The target was a polymerase nucleotidyl transferase domain-containing protein from Cyanophyceae.

Target sequence: MTSLLETLTPTIKKQFSEIFQDNLISLIVFGSQARGDATPESDIDILVVLKDKKQKQTKREQIIDFITEISLEFGVLISCIYANNQDFETEKSPLMLNVRREGIPL

Starting minibinder sequence: MSEMHIVAMAIASKMRPDQKVRARRLMKSKPTLEELMSFLKEVSPPVPGALEYILKVVEENKGEGEEAVIEALRRVLGAIYMAALLLESENQ

Every structure here was predicted, and every binding outcome was computed from those structures rather than measured.

The binder with H5E and M9R was predicted to fall far short of the starting design, the initial baseline. Binder H5 had lain against target E61 and I64 and hydrogen-bonded to D65, while binder M9, also on helix 1, had touched target R60. The mutant could not be placed reliably, perhaps because each new side chain faced a like charge.

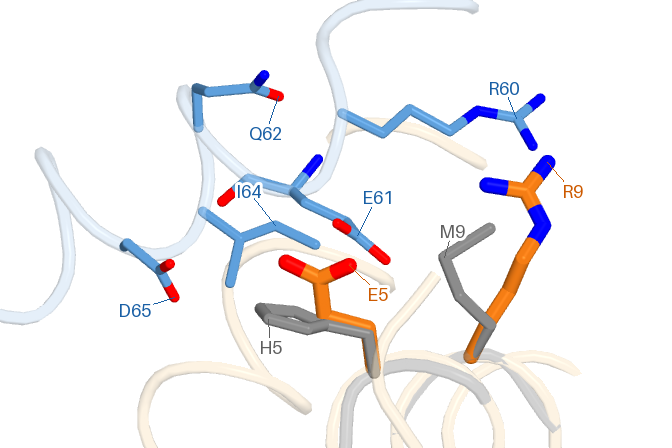
H5E and M9R overlaid on the earlier pose near target R60, E61 and D65, with old side chains gray, new ones orange and target residues blue. Throughout, dashed lines are the polar contacts of just the one model drawn; only those that persist from model to model count as bonds in the text.

When the binder carried H5E and M82R, its predicted affinity fell. Binder E5 made no lasting contact. On helix 5, R82 kept the methionine's contact with target I64, lost I67 and formed a salt bridge with D65. The binder shifted, and its M1 and M9 no longer packed against target E61 and R60.

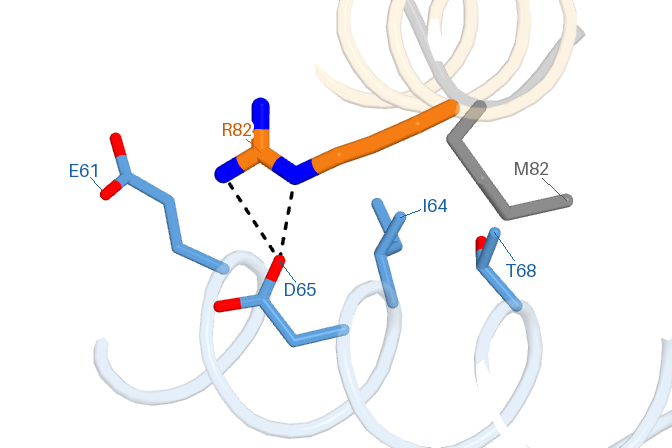
M82R near target I64 and D65, with the old binder overlaid on the new pose.

With M27W and E90N introduced, the binder's computed affinity fell sharply. On helix 2, the tryptophan traded target L77 for S71, L72 and V76. On helix 5, the shorter, neutral asparagine gave up the glutamate's salt bridge to target R60 and its packing against K56 and Q57. That loss may have outweighed the new packing, though either mutation could have been responsible.

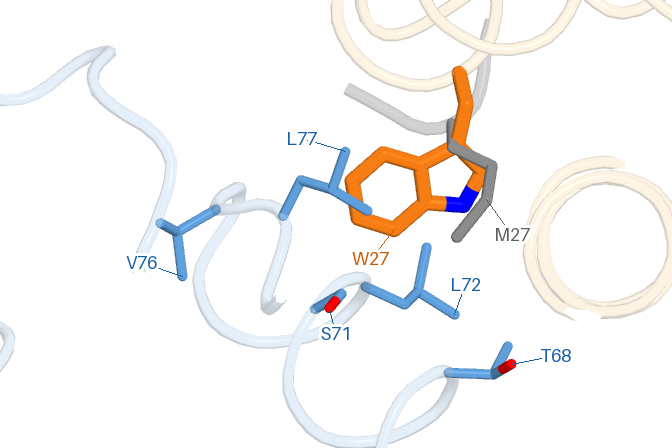
M27W beside target S71, L72, V76 and L77.

The binder with R24K and A83R underperformed the baseline by a wide predicted margin. On helix 2, K24 retained the salt bridge to target D43 and the contact with L77. On helix 5, R83 paired with target E61 and leaned on I64, which alanine had only grazed. However, binder M1 and H5 lost their packing in that patch, suggesting that the long arginine crowded helix 1.

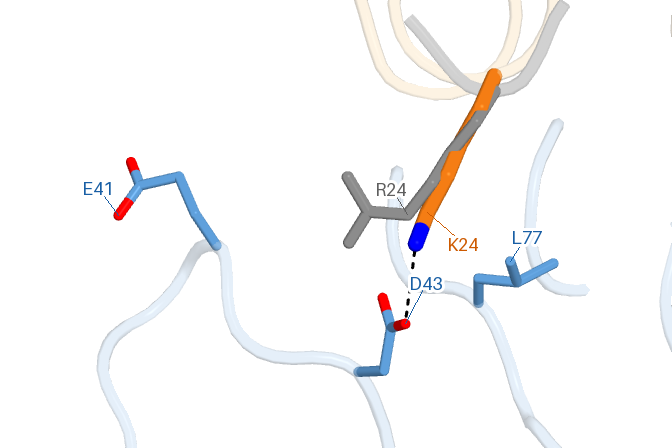
R24K beside target E41, D43 and L77.

Carrying M1L and L86K, the binder was expected to bind far more weakly, and it had no dependable pose. Its terminal M1 had touched target E61, while its L86, on helix 5, had nestled among target K56, R60, I63, I64 and Y82. Lysine plausibly suited neither the hydrophobic part of that site nor its positive charges.

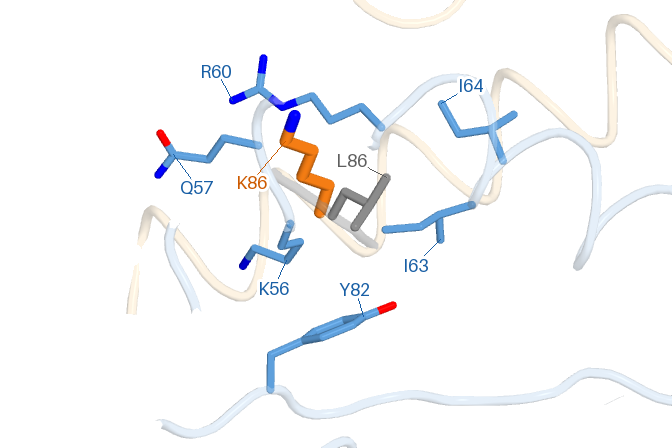
L86K overlaid on the earlier pose among target K56, R60, I63, I64 and Y82.

With H5K and R24D introduced, modelled affinity dropped steeply and the binder's position became uncertain. Aspartate put a negative charge where binder R24 had paired with target D43, probably turning attraction into repulsion. Lysine at binder position 5 looked complementary to target E61 and D65, but its own effect could not be separated.

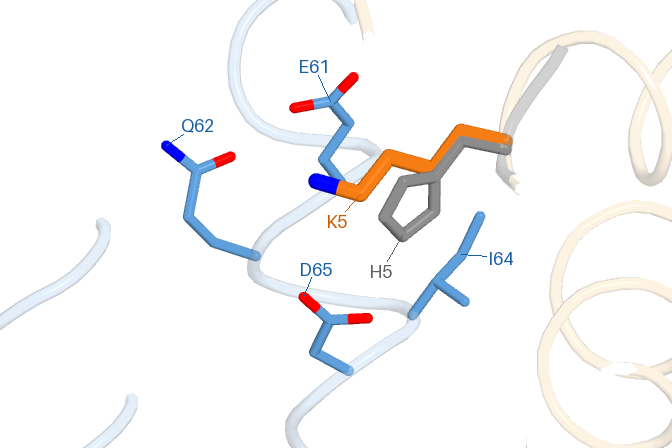
H5K overlaid on the earlier pose near target E61, I64 and D65.

The binder with R74E and G78D trailed the baseline badly in the prediction, with no settled pose. On helix 5, R74 had rested on target L72, and the backbone of binder G78 had hydrogen-bonded to target T68. Glycine lets helices approach closely, so there may have been no room for a charged side chain.

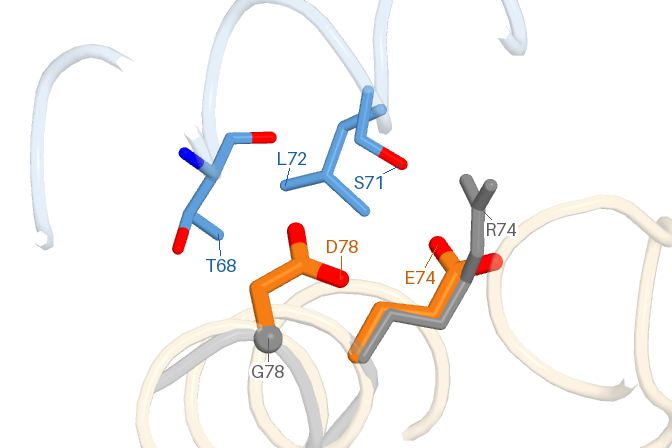
R74E and G78D overlaid on the earlier pose near target T68, S71 and L72.

When the binder carried R24Y and A83L, its computed affinity fell a long way. The tyrosine still reached target D43 and L77, but a neutral hydrogen bond replaced the salt bridge. The leucine met target R60 and I64, while binder L86 lost target I63 and binder M27 lost target L77. The missing charge, the added bulk at position 83 or both could have been the cause.

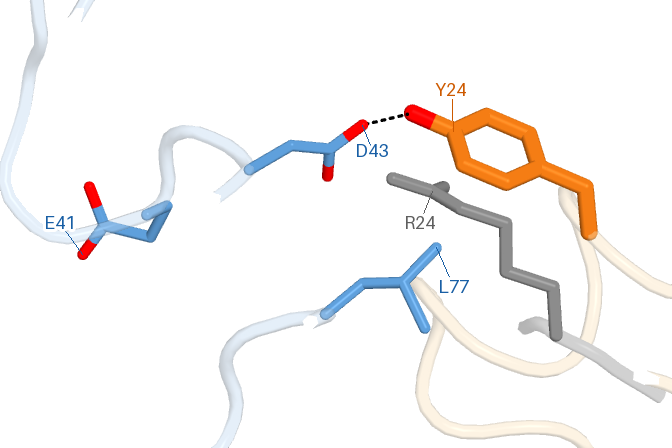
R24Y beside target E41, D43 and L77.

With R74Y and R75E introduced, predicted affinity fell greatly, and no trustworthy complex emerged. Both helix 5 arginines had lain against target L72, and binder R75 had also formed a salt bridge with target E69. Glutamate would be expected to repel that partner; the tyrosine's share was unclear.

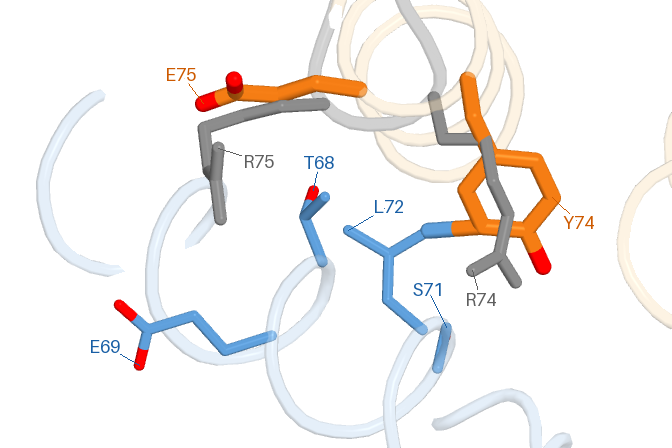
R74Y and R75E near target E69 and L72.

The binder with E71K and L86Y was predicted to underperform the baseline. Binder position 71, on helix 5, had no persistent contact before or after. Binder Y86 touched target Q57 in place of the leucine's whole site, as though the ring were too large to fit. Binder R75 also switched from target E69 to D65, which lost its hydrogen bond to binder H5.

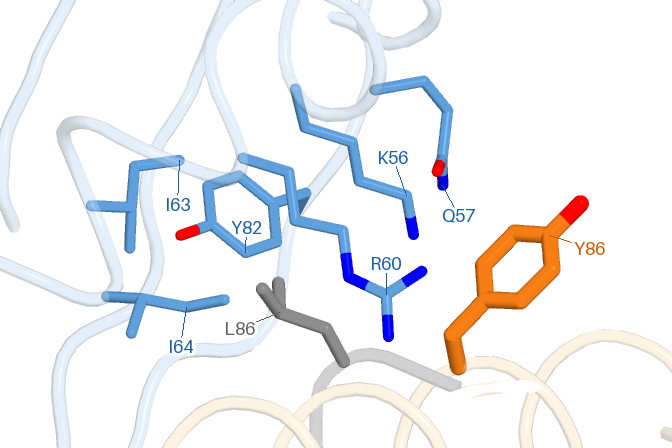
L86Y among target K56, Q57, R60, I63 and I64.

Carrying R24L and M27Y, the binder lost much of its predicted affinity and could not be positioned with confidence. Both original helix 2 residues had packed against target L77. Leucine could offer similar hydrophobic contact but no salt bridge to target D43, and the rigid tyrosine may have fitted less easily than a flexible methionine.

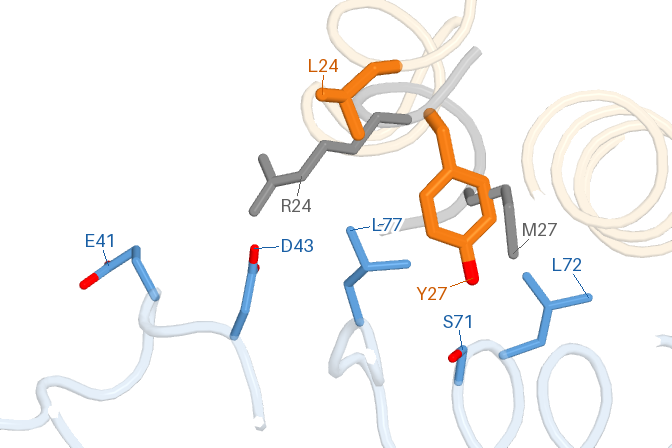
R24L and M27Y near target D43, L72 and L77.

With H5E and R24K introduced, computed affinity dropped heavily, leaving the pose unresolved. Glutamate again faced the acidic target pair E61 and D65, making repulsion a reasonable explanation. Lysine had preserved the bridge to target D43 earlier, but both mutants containing it fared poorly, so it could not be assumed harmless.

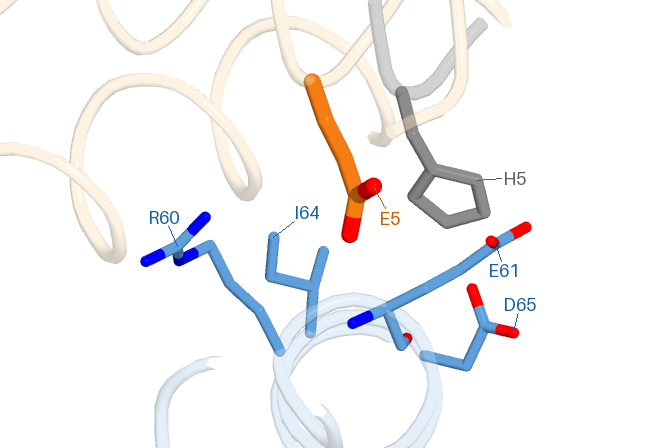
H5E near target E61, I64 and D65.

The binder with S2T and R75K roughly matched the baseline in predicted affinity, and neither mutation was kept. On helix 1, T2 retained the hydrogen bond to target E61, which ran through the binder's backbone. Binder K75 lost the bridge to target E69 and only brushed T68 and L72, while binder M27 gained target L72. That bridge therefore appeared dispensable.

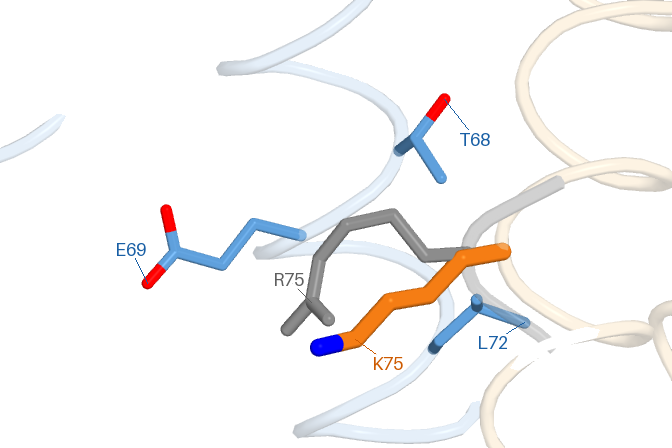
R75K beside target T68, E69 and L72.

When the binder carried M1K and M9L, its predicted affinity rose, and this mutant became the baseline. Binder K1 let go of target E61, whereas binder L9 kept target R60 and added I64. Elsewhere, binder M82 gained target T68, binder H5 lost target I64, and binder R75 lost target E69 and L72. Leucine may have suited the nonpolar surface of target I64 and the stem of R60, but neither mutation was tested alone.

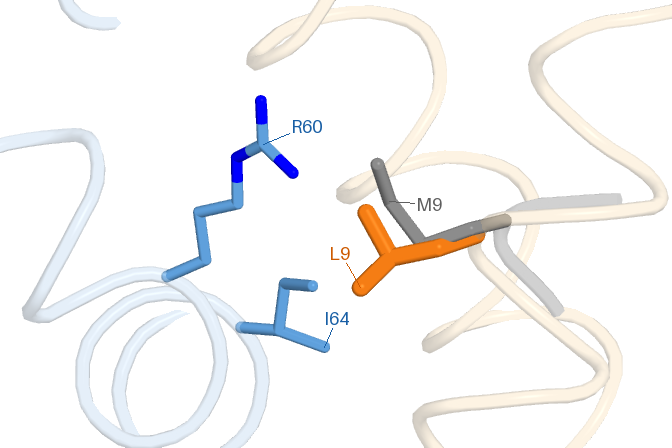
M9L beside target R60 and I64.

With K56E and S89N introduced, modelled affinity fell below the new baseline. Binder position 56, on helix 4, had no stable target contact in either form. On helix 5, N89 exchanged the serine's hydrogen bond to target K56 for packing against target I81 and Y82 and a bond to the latter's backbone. Binder R74 also lost target L72. These exchanges did not clearly explain the decline.

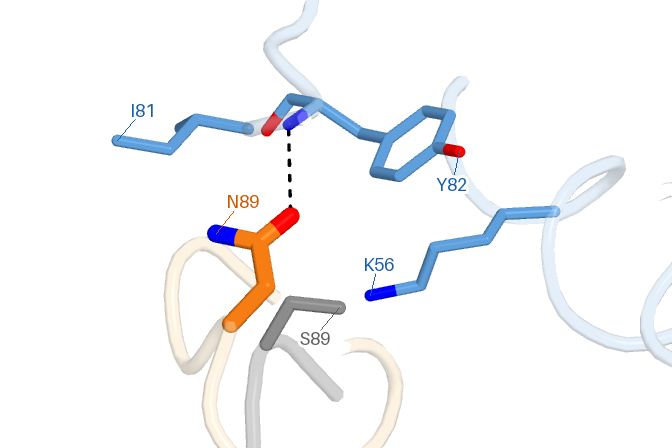
S89N near target K56, I81 and Y82.

The binder with H5R and R74V was computed to be far weaker than the baseline and lacked a reliable pose. Arginine replaced the histidine that had hydrogen-bonded to target D65, and valine shortened the side chain that had reached target L72. Mutants with either charge at binder position 5 had now lost ground, hinting that histidine's shape mattered.

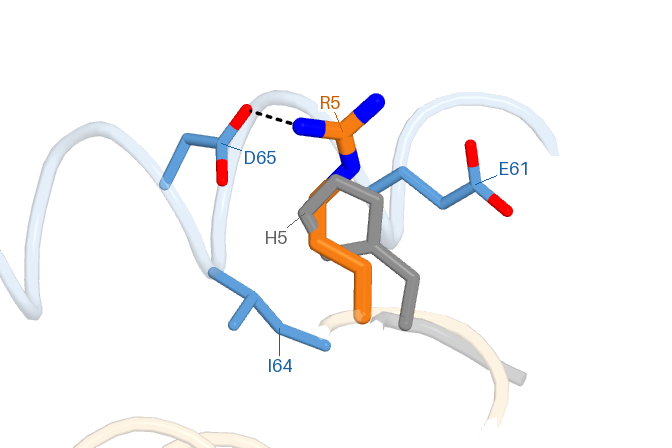
H5R near target E61, I64 and D65.

Carrying A79E and S89N, the binder showed a large fall in predicted affinity, and its placement was doubtful. Binder A79, on helix 5, had only skimmed target I64 and T68, where a larger, charged residue may have been hard to accommodate. S89N had also appeared in an earlier weaker mutant, so it could have contributed.

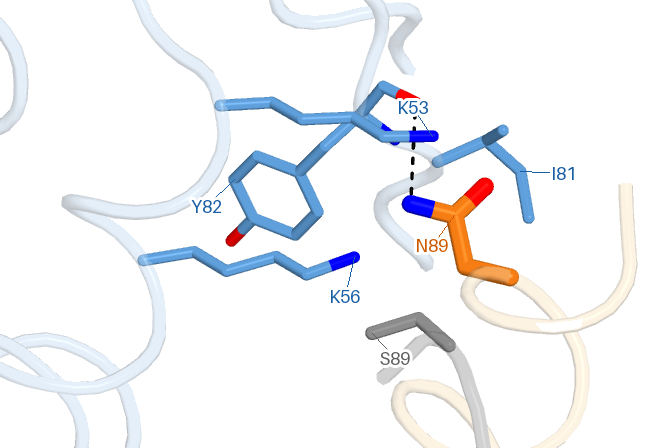
S89N near target K53, K56, I81 and Y82.

With K56E and M82Y introduced, the binder's predicted affinity rose greatly, and both mutations joined the baseline. Binder E56 again made no lasting contact. Binder Y82 kept the methionine's packing against target I67 and T68, exchanged I64 for S71, and hydrogen-bonded to target S71 and the backbone of I78. A ring that packs while presenting a hydroxyl to polar partners offered the likeliest explanation, although no mutant isolated it from the charge change.

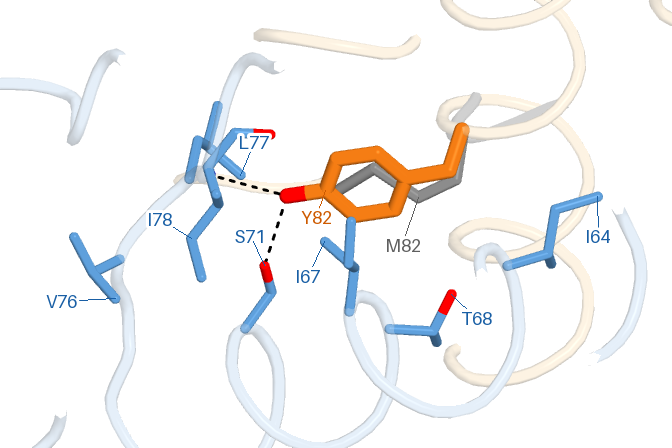
M82Y among target I67, T68, S71 and I78.

The binder with S89W and E90N was predicted to underperform that baseline severely. The tryptophan lay against target K56 and I81 without the serine's hydrogen bond. The asparagine hydrogen-bonded to target K56 and Q57 but lost the salt bridge to R60, and binder L86 slipped off target I63. Both mutants containing E90N fell far, consistent with a need for negative charge there.

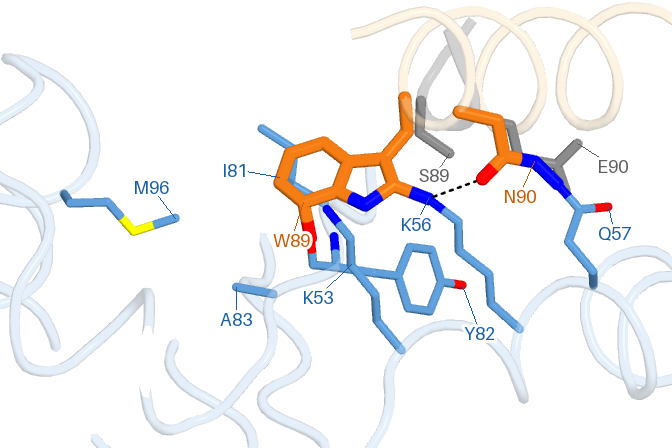
S89W and E90N near target K56, Q57 and I81.

The best design combined M1K, M9L, K56E and M82Y. It had a confidently modelled interface and was predicted to bind far better than the start.

Final sequence: KSEMHIVALAIASKMRPDQKVRARRLMKSKPTLEELMSFLKEVSPPVPGALEYILEVVEENKGEGEEAVIEALRRVLGAIYYAALLLESENQ

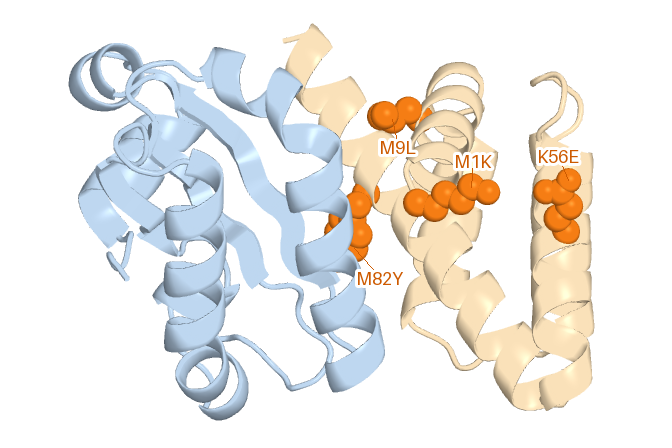
The final complex, with the target pale blue, the binder pale orange and the side chains of M1K, M9L, K56E and M82Y as orange spheres.

Overall, the predictions favored a binder that laid helix 5 closely along the target's helical face. They preferred tyrosine at binder position 82, packing on target I67 and T68 and bonding to S71 and the I78 backbone, and leucine at 86, seated by target I63 and I64. Binder S89 and E90 supplied a hydrogen bond and a negative charge for target K56 and R60. On helix 1, the favored residues were histidine at 5, facing target E61 and D65, and leucine at 9, against target R60. On helix 2, R24 and K28 paired with target D43 and joined binder M27 around target L77.

The predictions disfavored acidic residues facing target D43, D65 or E69, larger side chains at binder positions 78, 79 and 83, aromatic rings at 27 and 86, and positive charge at 9, 82 and 86. Mutants replacing binder H5, R24, R74, S89 or E90 also lost ground, whereas conservative changes at 2 and 75 were tolerated. Because all mutations came in pairs, each of these preferences remained an inference.